A protein surface that mixes carboxylates with exposed nonpolar side chains poses an awkward chemical problem. Covering the nonpolar groups is favorable, but doing so can strip water from the neighboring acids, which then need new partners. The site studied here, on a bacterial YozE SAM-like domain-containing protein, was such a surface, and the binder was a nanobody. All structures were computed, and every verdict on binding came from a prediction about the interface rather than from a measurement.

Target sequence: MNFYEWMIGKYYGKDTPRGDLAGDMKHEEEGFPKDGDRQRILDYLDGMFACDECIALFKRCWRDYEKAVPDEGK

Starting nanobody sequence: QVQLVESGGGLAQAGGSLRLSCAASGRTSSLRAMAWFRQPPGKEREFVAAGSWSSDSTYYADSVKGRFTISRDNAKNTVYLQMNSLKPEDTAVYYCAAGQSRLMRLPRNYDYWGQGTQVTVSS

Modelled complex:
């Protein structure tokens, strides 16, 4: 399960900052780097003018993703 | 729904200034960002500037940095684009956009669009 799928499954539709981020990611569906590692997703967010708060939120979500979905396919 | 109305476009000479306004009405409480895009004659719509509702973050296309300033008046739900040191290359239809996304660079990041206001800069 990649980060995109995990975020959508866990947070999409919730009225929370993480739910909002999941919604934004879903709206980007074809543009979002679904198979991207942490750095590729950060580079994408930078290129899309994500604010510092969004970057910090992503970093927290990525940390929780790594805990919940151990490194599969490595 | 949200409706956006641009005003302030017109004719200017190179080196001159114009100020665009975009008034938002309707269900504006969910908006996170407002932006200006422009469409030069015969070209695709391109990003100009964006600002966040919840922070002081602003973003500018490289071609307008230092010349254009985005600002807002929360009491009026209005966003402004102050355009200084105008160049003929700034000639375009300028569109106001608003959206709920934390991503602010591309047209797909915005849910609502104004009808556009023409800006023409003569040499």
């Amino acid at each position: 399960m990649n980060f995109y799928e995990w975020m959508i499954g866990k947070y999409y539709g919730k009225d929370t900052p993480r739910g909002d981020l999941a919604g934004d990611m879903k709206h980007e569906e074809e543009g979002f780097p679904k198979d991207g590692d942490r750095q590729r997703i950060l580079d994408y967010l930078d290129g899309m003018f994500a604010c510092d708060e969004c970057i910090a939120l992503f970093k927290r979500c990525w940390r929780d993703y790594e805990k919940a979905v151990p490194d599969e396919g490595k | 729904q949200v409706q956006l109305v641009e005003s302030g476009g017109g004719l200017a000479q190179a080196g001159g200034s114009l100020r665009l306004s975009c008034a938002a009405s309707g269900r504006t409480s969910s908006l996170r960002a407002m932006a200006w895009f422009r469409q030069p004659p015969g070209k695709e719509r391109e990003f100009v500037a964006a600002g966040s509702w919840s922070s002081d973050s602003t973003y500018y296309a490289d071609s307008v940095k230092g010349r254009f300033t985005i600002s807002r008046d929360n009491a009026k739900n209005t966003v402004y684009l102050q355009m200084n040191s105008l160049k003929p290359e700034d000639t375009a239809v300028y569109y106001c956009a608003a959206g709920q996304s934390r991503l602010m660079r591309l047209p797909r990041n915005y849910d609502y669009w104004g009808q556009g206001t023409q800006v023409t800069v003569s040499s």

Residues are numbered sequentially along each chain, not by an antibody scheme. The target presented the acids D20, D24, E28, D52 and E53 on helices, along with M48 and an adjoining loop made of F49, A50 and C51. The starting nanobody engaged it mostly through CDR3, where the backbone of M104 and R105 hydrogen-bonded to that of target M48. Nanobody F47, in the framework, and Y59, in CDR2, rested against target F49. Each trial made one or more substitutions in the nanobody and was compared with the baseline, meaning the best design up to that point.

The first trial was N109→H in CDR3, which, per the model, probably enhanced recognition of the target by a large margin. The asparagine had hydrogen-bonded to target E28. Histidine kept that bond and also lay against target M48, while nanobody R108 gained a hydrogen bond to target Y44. An imidazole offers a polar edge and a flat face, which plausibly suited a spot between an acid and a methionine. This variant became the baseline.

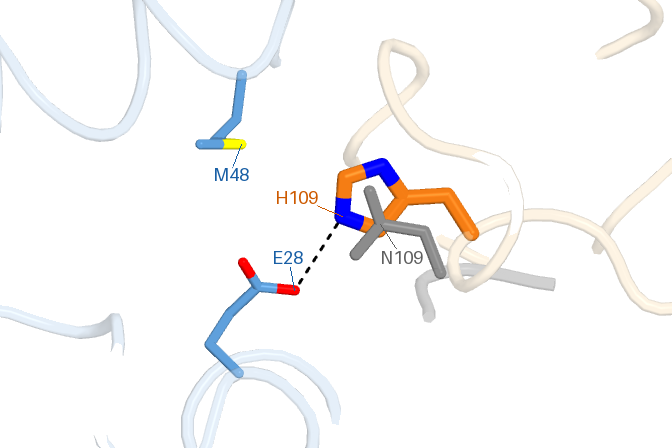
N109→H beside target E28 and M48, with the old side chain in gray, the new one in orange and the target's residues in blue. Throughout, dashed lines are the polar contacts of just the one model drawn; the text goes by what most predictions agree on, which may be fewer bonds.

Taken alone, the next substitution, R102→H in CDR3, gave a variant predicted to bind more tightly than the baseline. The arginine had formed a salt bridge with target D20. Histidine exchanged this for close contact with target D20 and L21 and a side-chain hydrogen bond to D24, keeping the backbone bonds to D24 and C51. A compact ring seemed to be worth more here than a flexible, charged chain. H102 was carried forward.

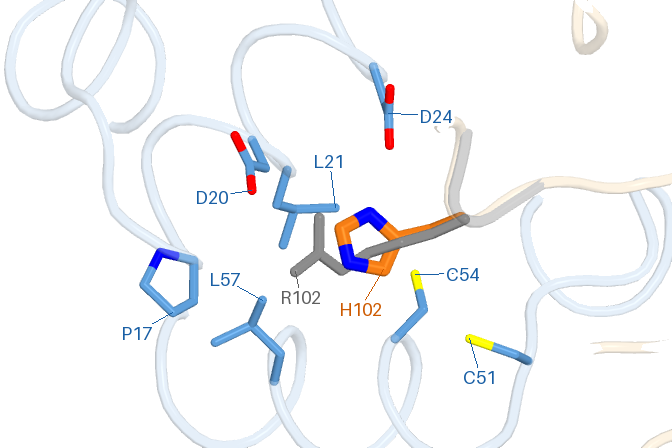
R102→H among target D20, L21, D24, C51 and C54.

Following Y59→L + L106→K, in CDR2 and CDR3 respectively, the nanobody was predicted to bind much more weakly. L59 still touched target F49 but lacked the tyrosine's hydrogen bond to the backbone of target A50. K106 met target M48 as the leucine had, although a charge beside that nonpolar side chain may have been costly. The blame could not be divided, and both substitutions were dropped.

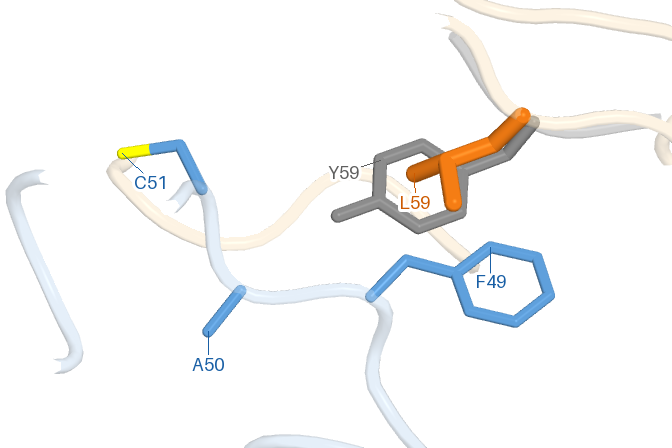
Y59→L next to target F49, A50 and C51.

According to the model, R32→D in CDR1 probably impaired recognition severely. In the baseline, R32 lay against target D20 and formed a salt bridge with it. With aspartate, the complex could not be modelled reliably, so there were no new contacts to read. Repulsion between the introduced acid and the acidic site was a reasonable inference. R32 was retained.

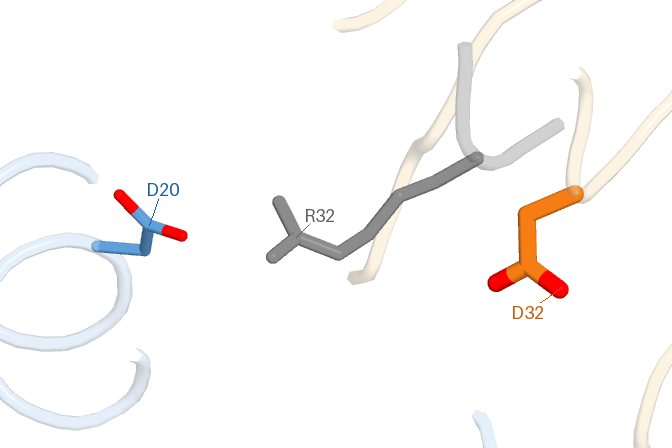
R32→D near target D20.

On its own, Y110→F in CDR3 gave a variant expected to bind about as tightly as the baseline. Neither ring made a consistent contact with the target, so removing the hydroxyl apparently took nothing from the interface. The tyrosine stayed.

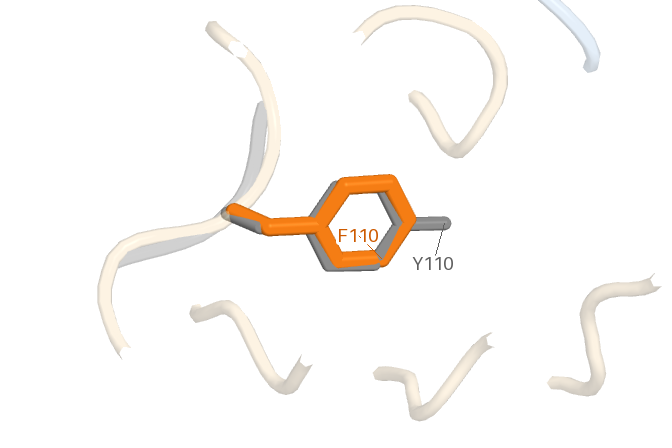
Y110→F, with no target residue near enough to be drawn.

After Y59→K, predicted binding was about as strong as before. Lysine gave up the hydrogen bond to the backbone of target A50 but stayed in contact with target F49, presumably through the methylene groups of its long side chain. This position therefore seemed to need neither that bond nor an aromatic ring. The baseline was unchanged.

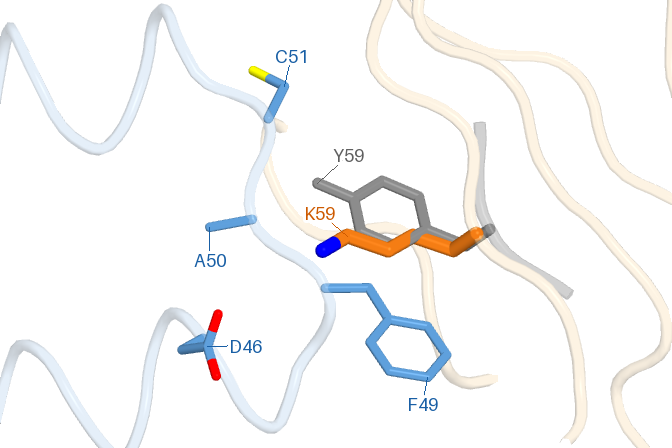
Y59→K with target D46, F49, A50 and C51.

Per the model, R108→D in CDR3 probably impaired recognition. The arginine had formed a salt bridge with target E28 and a hydrogen bond to target Y44, and its backbone had bonded to target H27. Aspartate kept none of these and put a negative charge near E28, likely turning attraction into repulsion. It was discarded.

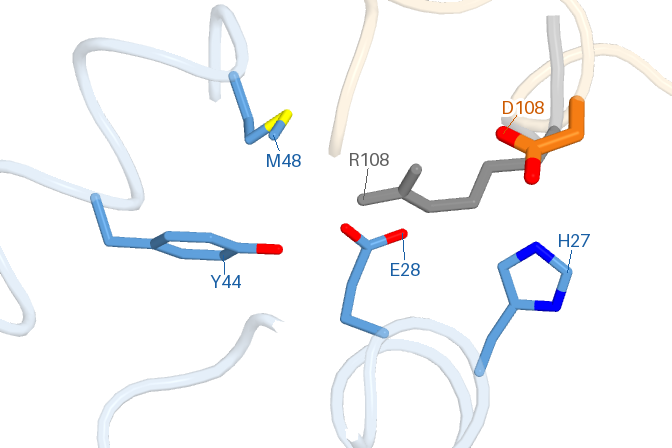
R108→D near target H27, E28, Y44 and M48.

The S57→N + H102→Y variant was predicted to bind more tightly than the baseline. In CDR2, S57 had only grazed target C51 and D52, whereas the longer asparagine settled against both and hydrogen-bonded to the side chain and backbone of D52. In CDR3, Y102 lost the histidine's side-chain bond to target D24 and its side contact with C51 but kept the backbone bonds. It still covered target D20, L21 and C54, and now reached E53 and L57. Either substitution could have supplied the gain, and both entered the baseline.

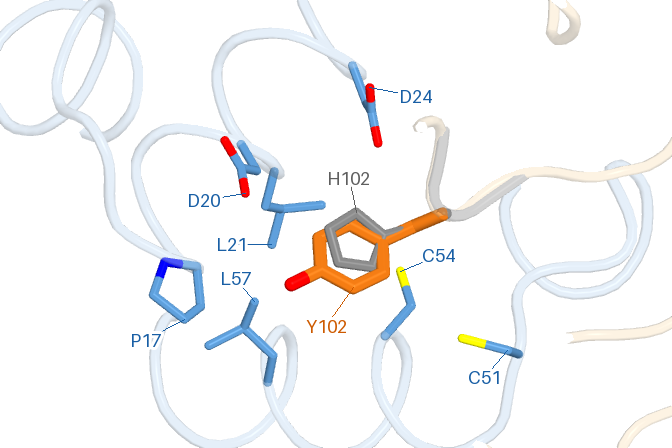
H102→Y among target D20, L21, D24, C54 and L57.

Following Y59→S, the nanobody was expected to bind more weakly. Serine still touched target F49 and had no bond to the backbone of target A50. Since lysine had lost that same bond without a predicted penalty, the likelier cause was that a small polar side chain offered F49 too little nonpolar surface. Y59 was kept.

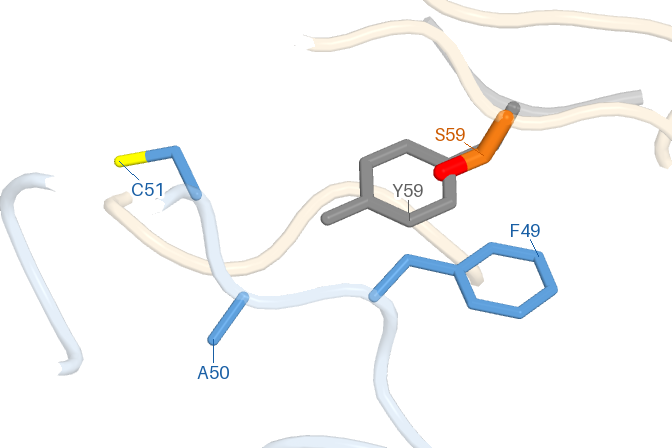
Y59→S beside target F49, A50 and C51.

In the model, Y102→R + M104→Y, both in CDR3, probably impaired recognition greatly. Arginine formed a salt bridge with target D20 but abandoned L21, E53 and L57, and nanobody R32 no longer lay snugly against D20. Y104 added a backbone bond to target F49 while losing the methionine's side-chain contact with it. Arginine had already fared less well than histidine at position 102, but neither substitution was isolated against this baseline. The pair was set aside.

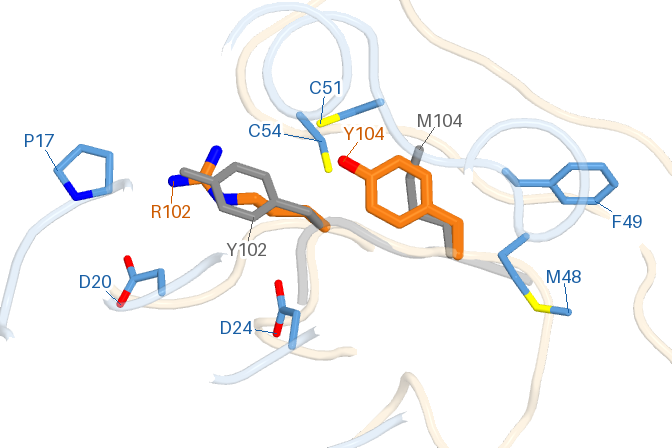
Y102→R + M104→Y with target D20, D24, M48, F49, C51 and C54.

By itself, R105→W in CDR3 gave a variant predicted to bind far less tightly than the baseline. The arginine had lain along target M48 and F49, hydrogen-bonding to the backbone of target G47 while its own backbone paired with that of M48. No dependable arrangement of the complex emerged with tryptophan. A rigid indole may have been unable to replace a slender chain with a hydrogen-bonding tip. R105 remained.

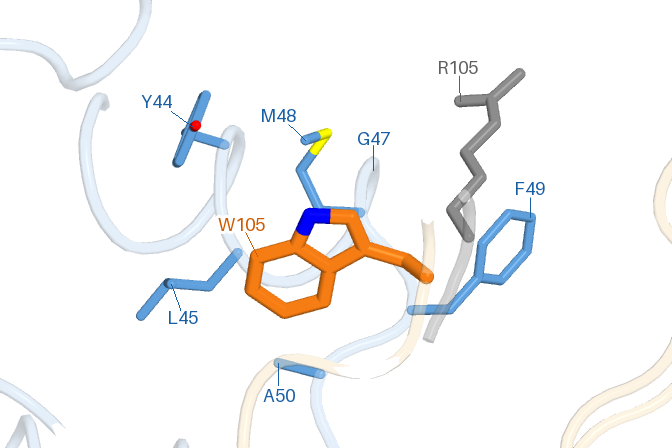
R105→W near target Y44, G47, M48 and F49.

After H109→W, computed binding was much weaker. Tryptophan touched target E28 but made neither the histidine's hydrogen bond to it nor the contact with target M48. Nanobody R108 also lost its backbone bond to target H27. The larger ring probably could not align its NH with the acid and disturbed the neighboring loop. Histidine was retained.

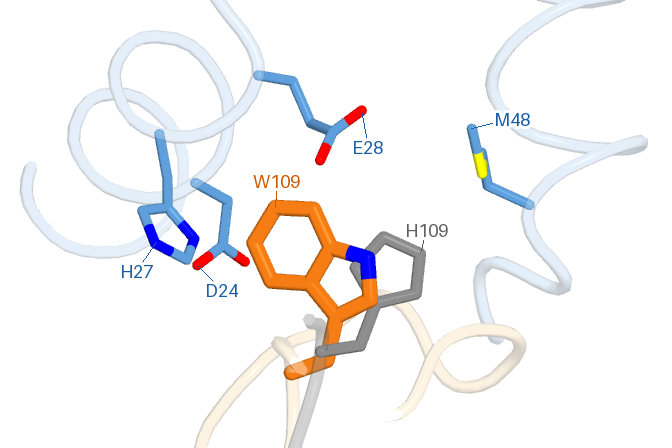
H109→W with target D24, H27, E28 and M48.

Per the model, R32→G probably did severe damage to recognition. Glycine removed the side chain that had paired with target D20, and the placement of the nanobody became uncertain. Because glycine brings no negative charge, repulsion alone could not account for this position's sensitivity. The lost salt bridge, perhaps with a looser CDR1, was the likely cause, and the variant was dropped.

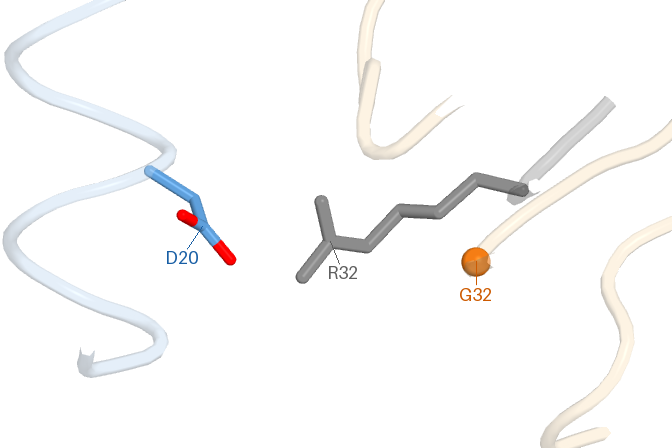
R32→G near target D20.

Taken alone, the R32→L variant was expected to bind less tightly than the baseline, though the drop was smaller than with glycine. Leucine held no lasting contact with the target. Its bulk may have helped preserve the shape of the loop, but it could not replace the arginine's charge pairing with target D20. R32 again stayed.

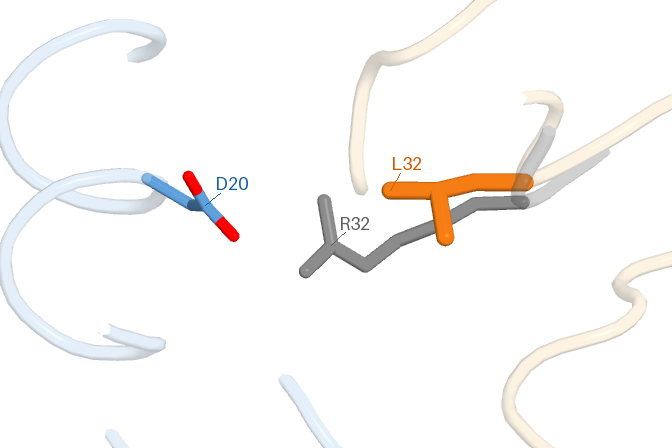
R32→L near target D20.

Following Y102→D + L103→Y in CDR3, the nanobody was predicted to bind much more weakly. Y102 had covered the patch around target L21, C54 and L57, while L103 had nestled against target E28, M48 and A50. The variant yielded no trustworthy model of the complex. An acid near target D20 and D24 could have been repelled, and a tyrosine could have crowded the leucine's niche, but these possibilities were not separated. Neither substitution was kept.

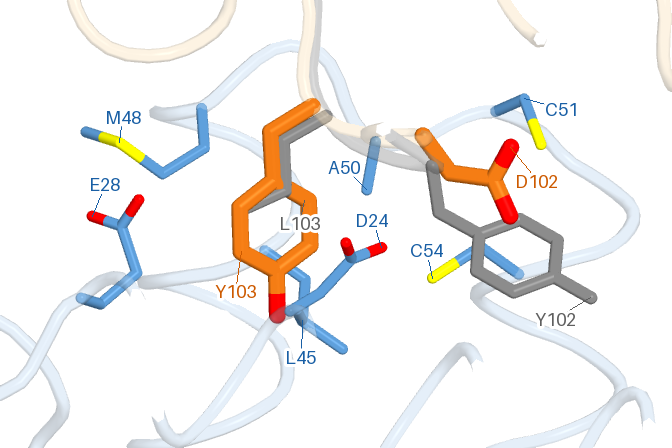
Y102→D + L103→Y with target D24, E28, M48, A50, C51 and C54.

The model indicated that R32→G + S54→R probably impaired recognition. G32 offered target D20 no stable contact. In CDR2, R54 traded the serine's hydrogen bond to target E53 for contact with C51 and E53, without a salt bridge. The predicted loss was milder than for R32→G alone, suggesting that R54 compensated in part, perhaps by restoring positive charge near the acidic surface. The baseline stood.

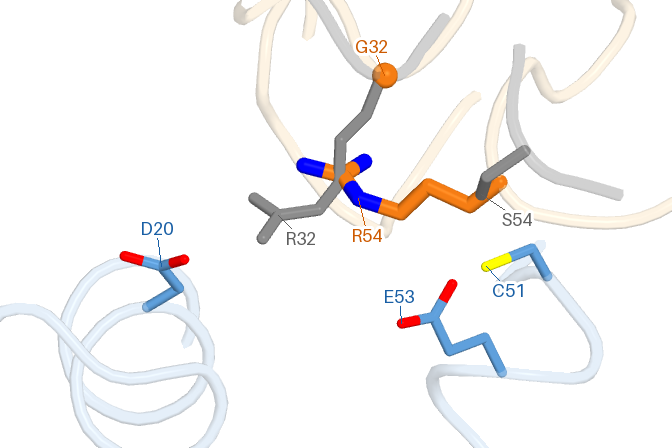
R32→G + S54→R with target D20, C51 and E53.

The S55→Y + Y59→S variant, altered only in CDR2, was expected to bind less tightly than the baseline. S55 had just brushed target C51. Y55 lay against target E53, but nanobody S54 lost its hydrogen bond to that acid. S59 again touched target F49 without bonding to A50. Y59→S alone had produced a similar decline, so the new tyrosine showed no clear benefit or harm. Both were discarded.

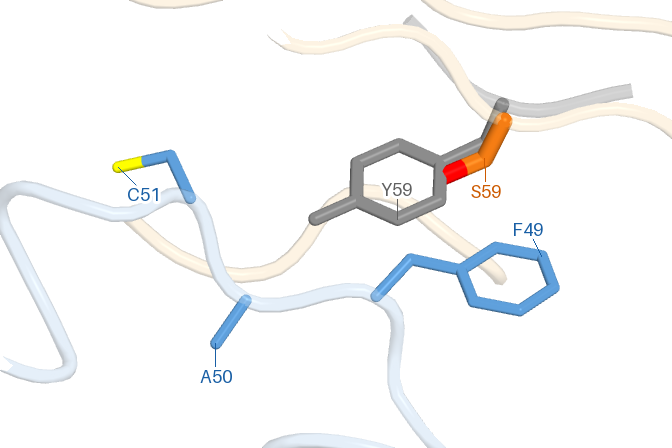
Y59→S next to target F49, A50 and C51.

With Y59→V, the nanobody was predicted to bind about as strongly as before. Valine maintained contact with target F49, although the bond to the backbone of target A50 disappeared, as did the bond from nanobody N57 to the side chain of target D52. Together with lysine and serine, this suggested that modest nonpolar cover for F49 was enough. With no gain, Y59 stayed.

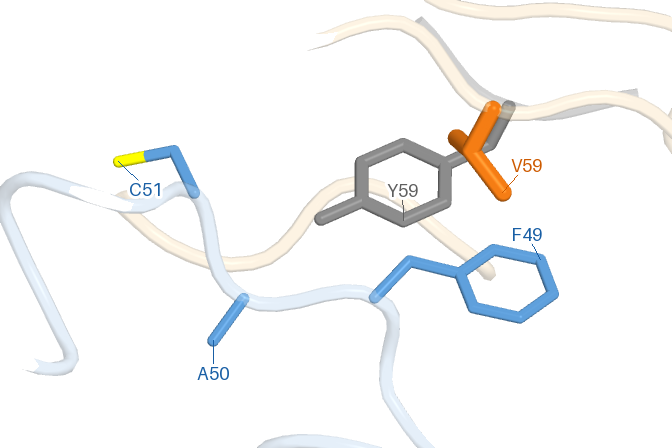
Y59→V beside target F49, A50 and C51.

Per the model, R32→D + Y59→F probably impaired recognition heavily. D32 lost the salt bridge to target D20 and sat near another target acid, E53. F59 touched target F49 and C51 but could not hydrogen-bond to A50. CDR3 also loosened, with Y102 leaving target L21, L103 leaving target E28, and R108 losing its backbone bond to target H27. R32→D alone had been very damaging on an earlier baseline, making it the likelier cause. The pair was not adopted.

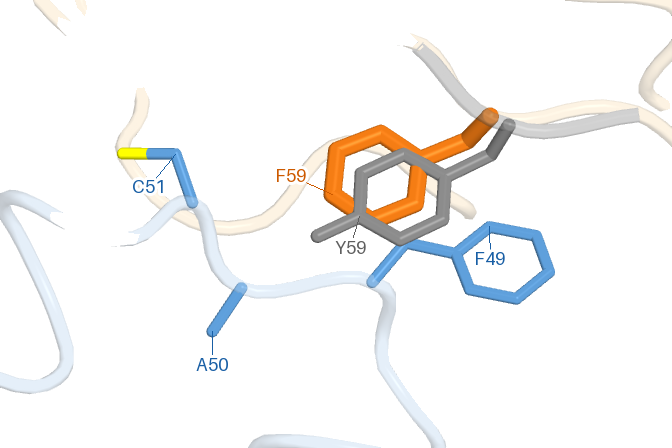
Y59→F with target F49, A50 and C51.

The best design overall was the one from the eighth trial, which differed from the start by S57→N + R102→Y + N109→H. It was predicted to bind far better than the starting nanobody, and its interface was modelled with confidence.

Final nanobody sequence: QVQLVESGGGLAQAGGSLRLSCAASGRTSSLRAMAWFRQPPGKEREFVAAGSWSSDNTYYADSVKGRFTISRDNAKNTVYLQMNSLKPEDTAVYYCAAGQSYLMRLPRHYDYWGQGTQVTVSS

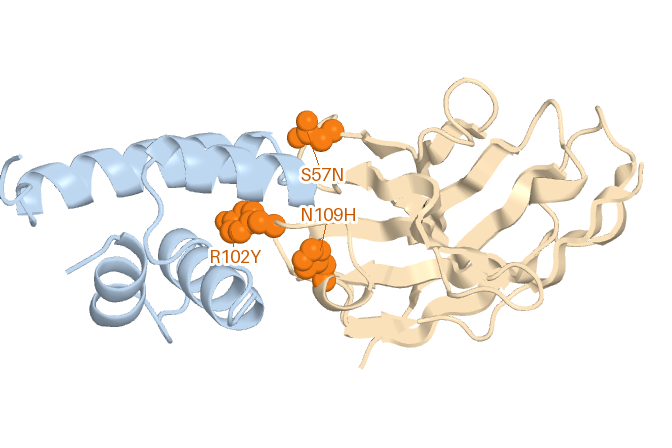
The whole final complex, with the target in pale blue, the nanobody in pale orange and the side chains that differ from the start as orange spheres.

For this target, the predictions favored a CDR3 laid across target M48 and F49, with polar partners for the surrounding acids. Nanobody L103, M104, R105 and L106 formed that center, and no variant that altered them held up, although only position 105 was tested alone. Arginine was preferred at 32, facing target D20, and at 108, facing target E28. Position 109 did best with histidine, which could bond to target E28 while touching M48. Position 102 favored a ring, histidine or tyrosine, against the patch around target L21 and C54. In CDR2, position 59 appeared to need only some nonpolar surface for target F49, and N57 complemented target D52, though its own contribution was never isolated.

The predictions argued against acids at nanobody positions 32 and 108, uncharged replacements for R32, tryptophan at 105 or 109, and serine at 59. They did not reward positive charge everywhere, since position 102 improved on giving up a salt bridge. What they favored was arginine at the edges of the site and, between them, side chains sized to fit the target's nonpolar surface.